Nanobody substitutions against a corrinoid adenosyltransferase

A proline stood at the middle of the binding site, in a loop leading out of a helix lined with acidic side chains. The target was a corrinoid adenosyltransferase from Bacteriovoracales, and the binder a 120-residue nanobody. Every structure and change in binding described here was computed, and none was measured.

Target sequence: MAKSKVYTRSGDKGQTGLVGGSRISKGSDLIDLYGEVDELNSHLGVATTLINDKALLEDLHTIQVKLFDLGSNLACEVEKRLQFKLPQLSKQDVDWLEQKIDKLDTELEPLKYFVLPGGSQACAVLHVCRTVCRRVERKMVAHLAVEDTPESSREYINRLSDYFFVLSRYINKVEGKAEIYWVPKKD

Starting nanobody: EVQLLESGGGEVQPGGSLRLSCAASGFTFSSYPFSWYRQAPGKQREWVSVINRGGIAGYAESVKGRFTISRDNAKNTLYLQMSSLRAEDTAVYYCARSLTTHRGRFIESWGQGTLVTVKP

Numbering ran sequentially along each chain, with no antibody scheme. At the start, the binder's framework residues Tyr37 and Trp47 and its CDR3 residues Arg105 and Ile107 surrounded that proline, target Pro110. Binder Phe106 lay along the adjoining stretch of loop, while Val50 and Ile56 of CDR2 rested on the helix. Each mutant was compared with the parent, meaning the best design up to that point.

Ile56His+Arg105Leu brought a large predicted loss in complex formation. In the parent, Ile56 had lain against target Asp102 and Thr106, while Arg105 had formed a salt bridge with target Asp105 and hydrogen bonds to the backbone of Asp105 and Leu108. A leucine side chain could supply none of these polar bonds, but the mutant could not be placed reliably and the two substitutions could not be judged separately.

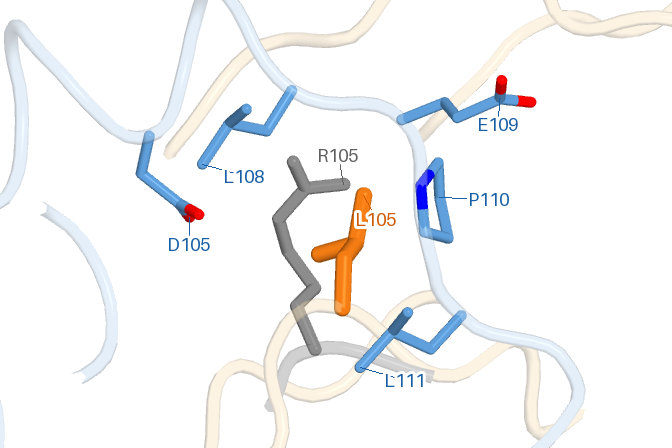
Arg105Leu laid onto the parent's pose near target Asp105 and Leu108 to Leu111, with the old side chain gray, the new one orange and target residues blue. In every panel, a dashed line is a polar contact in that particular model; the text follows the consensus of the predictions, so the two can differ.

For Ile56Val, the computed call was no real difference. The shorter CDR2 side chain kept target Thr106 but no longer reached Asp102, and binder His102 came away from target Arg134. Neither lost contact appeared to have contributed much.

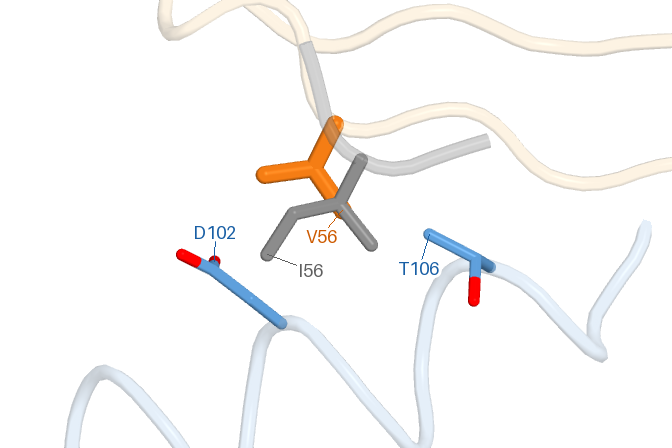
Ile56Val beside target Asp102 and Thr106.

Ser31Asp+Pro33Arg left the nanobody a far weaker predicted binder. Neither CDR1 residue had touched the target steadily, and the mutant had no dependable pose, so contacts did not explain the result. An acid near an acidic helix or the loss of a loop-stiffening proline may have been responsible.

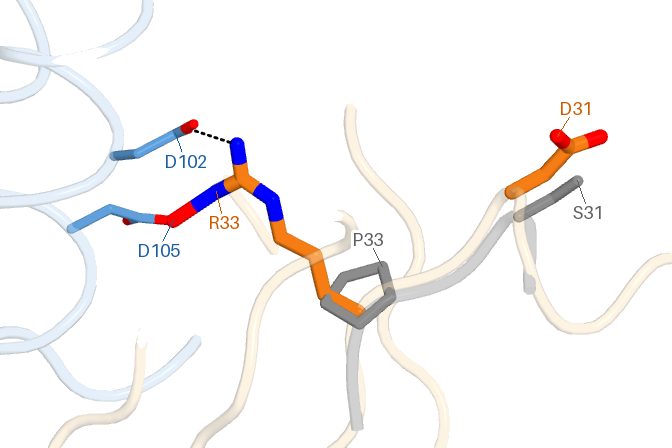
Ser31Asp+Pro33Arg with target Asp102 and Asp105.

With Ile56Leu, affinity was expected to increase greatly, and this mutant became the parent. Leucine met the same target residues as isoleucine, Asp102 and Thr106, while binder His102 again left target Arg134. The contacts alone did not account for the gain. Isoleucine and valine both branch next to the backbone, so leucine's more distant branch may have fitted the helix surface better.

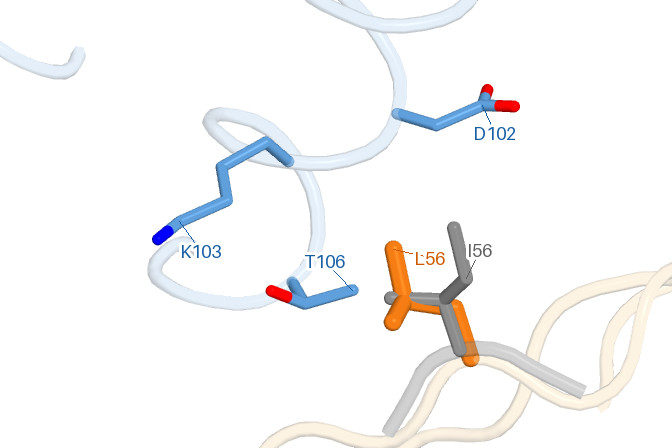
Ile56Leu beside target Asp102, Lys103 and Thr106.

Arg103Leu, in CDR3, had a roughly neutral influence on modelled binding. Both side chains leaned on target Phe114, suggesting that this contact used the hydrocarbon portion of arginine and had little need of its charge.

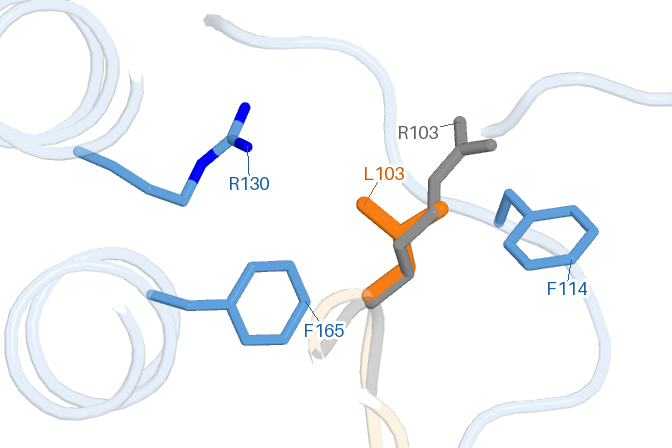
Arg103Leu with target Phe114, Arg130 and Phe165.

Thr100Lys made little difference to predicted complex formation. Threonine at this CDR3 position had lacked a steady partner, whereas lysine formed a salt bridge with target Asp102. The attraction may only have repaid the cost of stripping water from the charges and ordering a flexible side chain. The parent was retained.

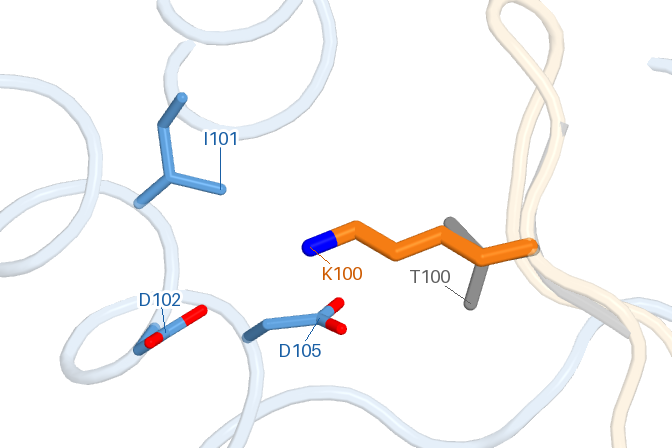
Thr100Lys with target Ile101, Asp102 and Asp105.

The prediction for Arg105Tyr was far worse binding. No reliable complex emerged. Tyrosine lacked the charge that had paired with target Asp105 and the multiple donors that had held the backbone of Asp105 and Leu108, so it probably removed an anchor at the end of the helix.

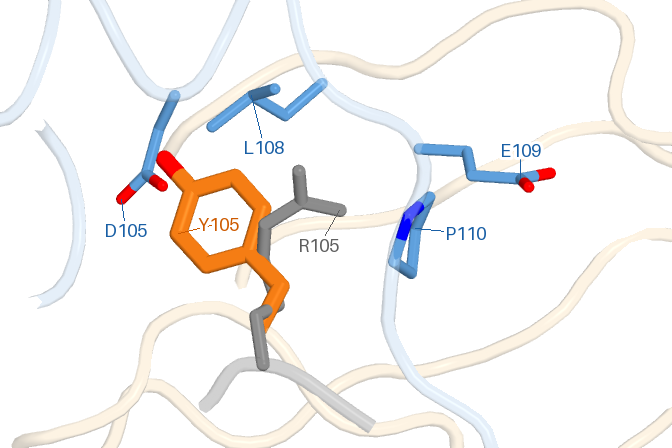
Arg105Tyr with target Asp105, Leu108, Glu109 and Pro110.

Thr100Lys+His102Lys made the nanobody a stronger predicted binder, and both substitutions were carried forward. In the parent's CDR3, His102 had touched and hydrogen-bonded to target Asp162. Lys102 formed a salt bridge with that aspartate and hydrogen bonds to the side chain and backbone of target Asn158, despite approaching the like charge of target Arg134. Lys100 only grazed target Ile101, Asp102 and Asp105. Since Thr100Lys alone had been neutral, the gain probably came from Lys102, although cooperation between the two was not excluded.

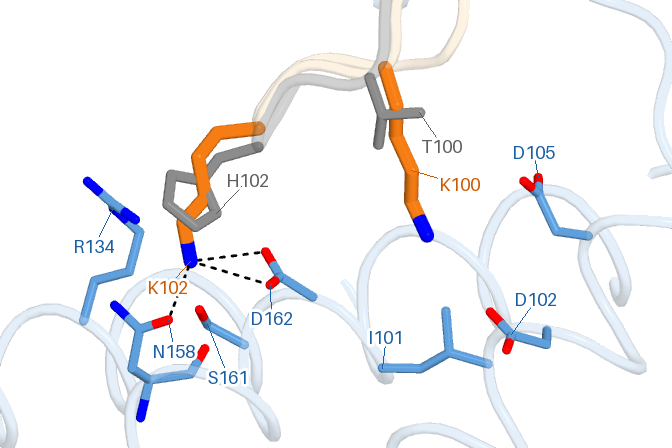
Thr100Lys+His102Lys with target Asp102, Asp105, Arg134, Asn158, Ser161 and Asp162.

With Gly58Lys, affinity was expected to fall sharply. The CDR2 glycine had just brushed target Thr106, and the mutant found no convincing placement. There may have been no room for a long side chain so close to the helix.

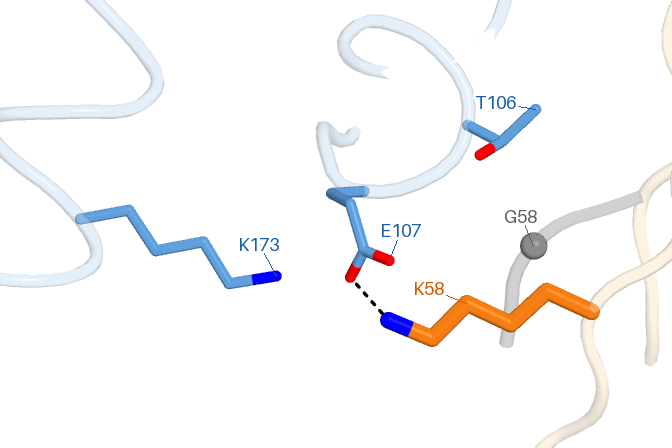
Gly58Lys with target Thr106, Glu107 and Lys173.

Ala57Ser, also in CDR2, neither favored nor disfavored predicted binding appreciably. Both residues made only glancing contact with target Thr106, and the added hydroxyl gained no hydrogen bond to the target.

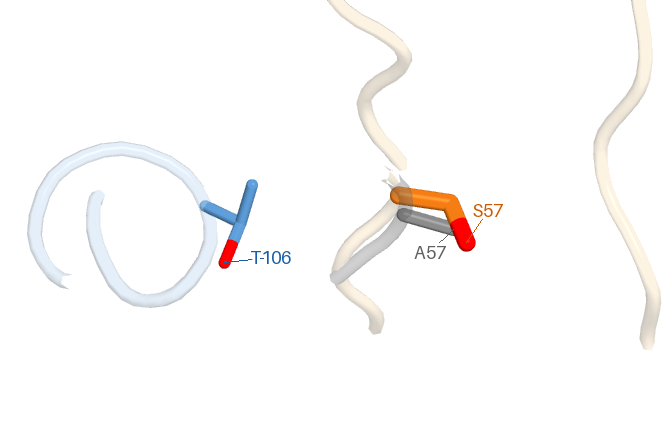
Ala57Ser beside target Thr106.

Gly58Arg+Gly104Val caused a large loss in computed complex formation. Gly58 had skimmed target Thr106, and Gly104 of CDR3 had skimmed target Leu111 and Phe165. With both enlarged, the binder could not be positioned with confidence. Crowding or backbone strain at either site was plausible, but their shares were unresolved.

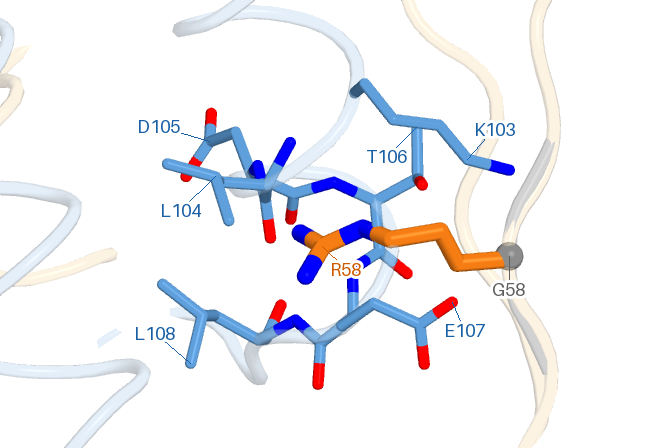
Gly58Arg laid onto the parent's pose, beside target Lys103 to Leu108.

For Ala57Thr+Phe106Leu, the computed call was far worse. Phe106 had spanned target Leu111, Lys112, Tyr113 and Phe114, while Ala57 had scarcely met target Thr106. The mutant gave no trustworthy pose. Losing the broad aromatic face was the more obvious suspect, though a branched threonine might have failed to fit where serine had been tolerated.

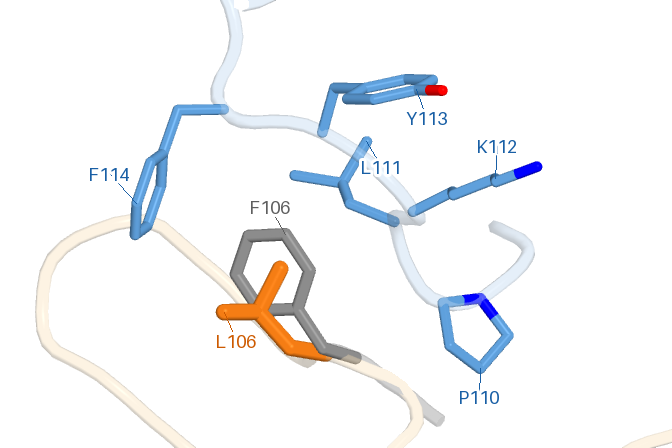
Phe106Leu with target Pro110 to Phe114.

Ser98Leu yielded a stronger predicted binder, which became the parent. The small polar serine in CDR3 had hardly reached target Pro110, whereas leucine packed against its ring. Binder Arg105 and Ile107 gave up their own contacts with the proline, and Arg105 exchanged its salt bridge to target Asp105 for simple packing while keeping its hydrogen bonds to the backbone. Better nonpolar cover of the proline apparently outweighed those losses.

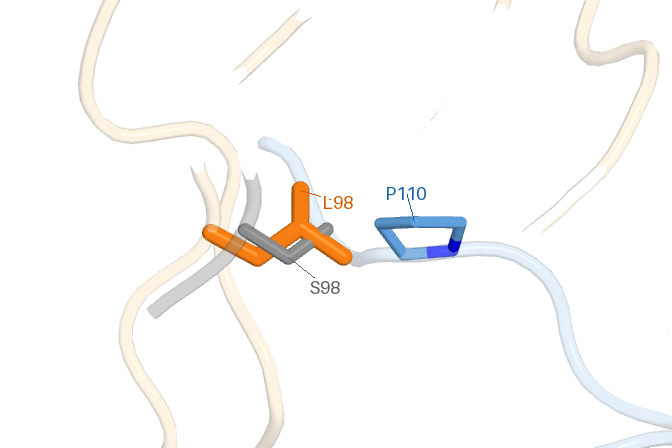
Ser98Leu beside target Pro110.

When Arg105Tyr was made in this parent, affinity was expected to decrease. The ring lay against target Asp105 and Pro110, and the main-chain hydrogen bond to target Leu111 survived, but the bonds to the backbone of target Asp105 and Leu108 disappeared. Elsewhere, binder Arg103 reached target Phe165 and Lys102 lost its packing against target Asp162. The penalty was smaller than before, yet ring packing still seemed a poor replacement for arginine's hydrogen bonds.

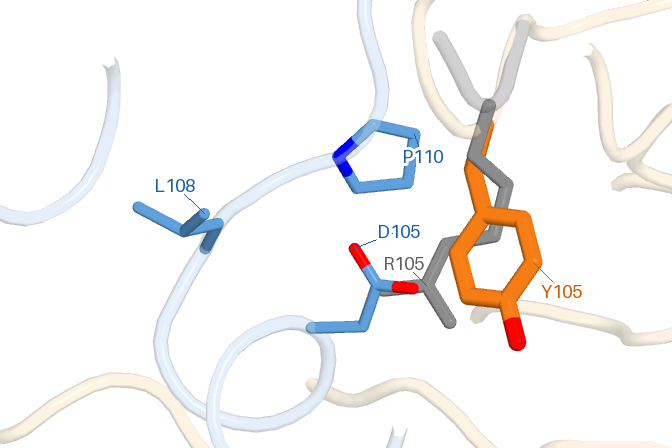
Arg105Tyr with target Asp105, Leu108 and Pro110.

Asn52His+Leu98Ile strongly disfavored modelled binding. In CDR2, Asn52 had lightly touched target Asp102, and histidine pressed against Asp105 instead. Ile98 still met target Pro110, and binder Ile107 returned to it, but Tyr37 came away. The salt bridge with target Asp105 passed from binder Lys100 to Arg105, and Lys102 lost a hydrogen bond to target Ser161. Either substitution could have driven this rearrangement.

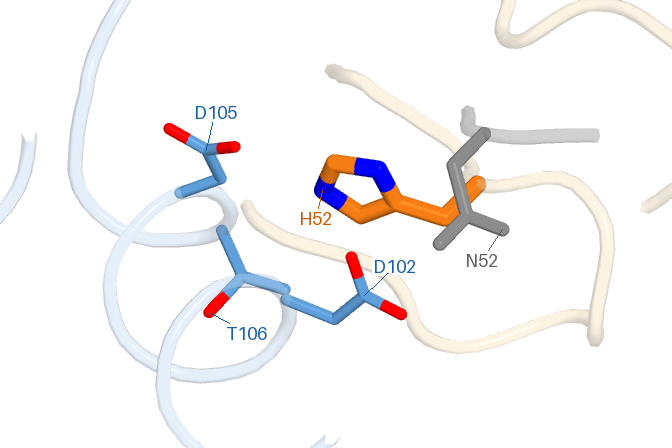
Asn52His with target Asp102, Asp105 and Thr106.

Lys102Ser+Arg105Tyr produced a predicted loss in complex formation. Ser102 only grazed target Asp162 and Phe165, giving up lysine's bonds to target Asn158, Ser161 and Asp162, and Tyr105 again lacked arginine's side-chain hydrogen bonds. Binder Arg103 moved from target Phe114 to Phe165, and framework Lys64 lost its salt bridge with target Glu107. Arg105Tyr alone had fared similarly, so the cost of the serine remained uncertain.

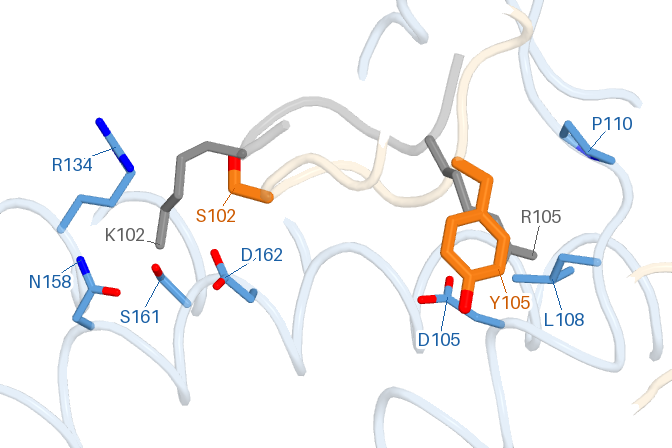
Lys102Ser+Arg105Tyr with target Asp105, Leu108, Pro110, Asn158, Ser161 and Asp162.

Gly104Val left a far weaker predicted binder. Valine made firmer contact with target Phe165 than glycine had, and other contacts appeared, including binder Trp47 with target Leu108 and Arg103 with target Asp162. However, binder Tyr37 left target Pro110, and Lys100 ceded its salt bridge with target Asp105 to Arg105. Glycine probably permitted a CDR3 shape or closeness of approach that valine could not.

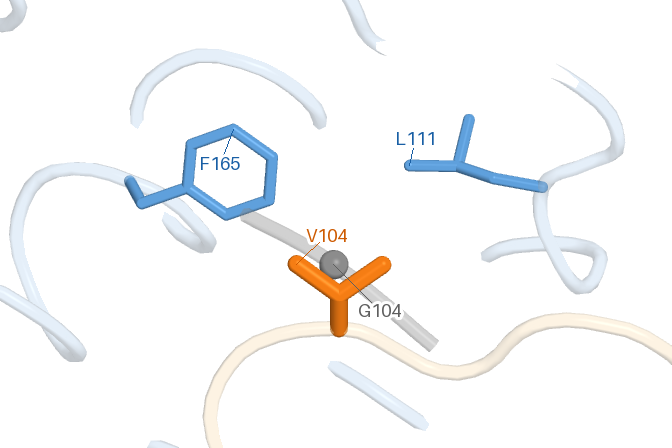
Gly104Val with target Leu111 and Phe165.

With Leu56Ile+Ile107Leu, affinity was expected to drop steeply. Ile56 kept target Thr106 but lost Asp102. Ile107 had shared a main-chain hydrogen bond with target Leu111, whereas Leu107 merely brushed that residue and Pro110. The binder also shifted on the target, and its Lys64 parted from target Glu107. Undoing the favorable leucine at position 56 probably contributed, while the effect of Ile107Leu was not isolated.

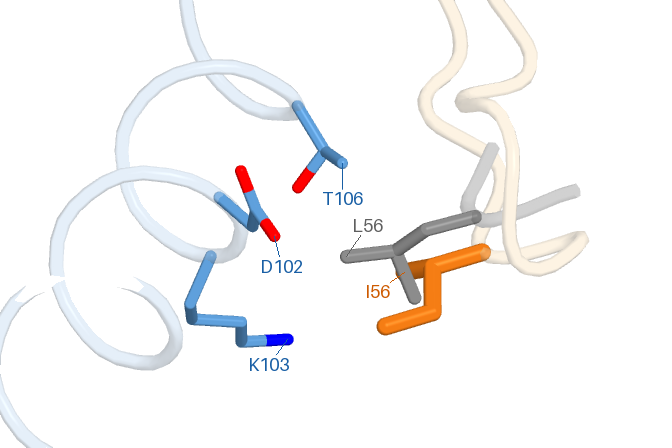
Leu56Ile with target Asp102, Lys103 and Thr106.

The best design of the series carried Ile56Leu+Ser98Leu+Thr100Lys+His102Lys. It was predicted to bind far better than the starting nanobody, with a confidently modelled interface.

Final nanobody: EVQLLESGGGEVQPGGSLRLSCAASGFTFSSYPFSWYRQAPGKQREWVSVINRGGLAGYAESVKGRFTISRDNAKNTLYLQMSSLRAEDTAVYYCARLLKTKRGRFIESWGQGTLVTVKP

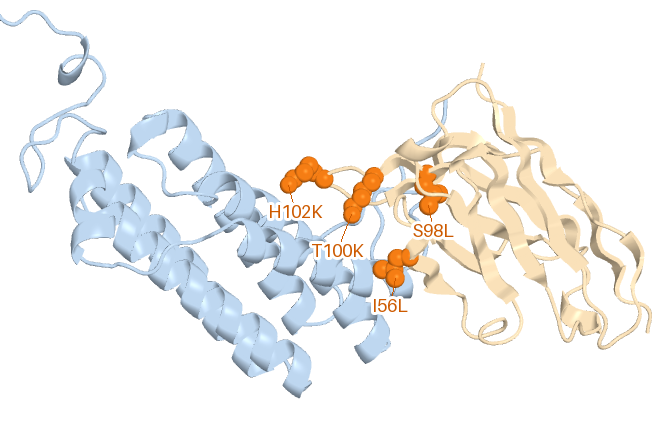
The whole final complex, with the target pale blue, the binder pale orange and the side chains that differ from the start as orange spheres.

Overall, the predictions favored well-fitted nonpolar side chains on the target's helix and loop. These were leucine at binder position 56 against target Asp102 and Thr106, and leucine at 98 joining Tyr37 and Trp47 around target Pro110. The best design also kept the ring of Phe106 along target Leu111 to Phe114 and the main-chain bond of Ile107, although neither position was varied alone.

Among polar groups, the predictions favored arginine at binder position 105, donating hydrogen bonds to the target backbone where the helix ended, and lysine at 102, reaching target Asn158, Ser161 and Asp162. Binder Lys100 ended up paired with target Asp102 and Asp105, but had brought no gain by itself. Serine at binder position 57 and leucine at 103 were tolerated. The changes to avoid were bulky replacements of binder Gly58 or Gly104, a side chain branched next to the backbone at 56, and any trade of Arg105's hydrogen bonds for packing.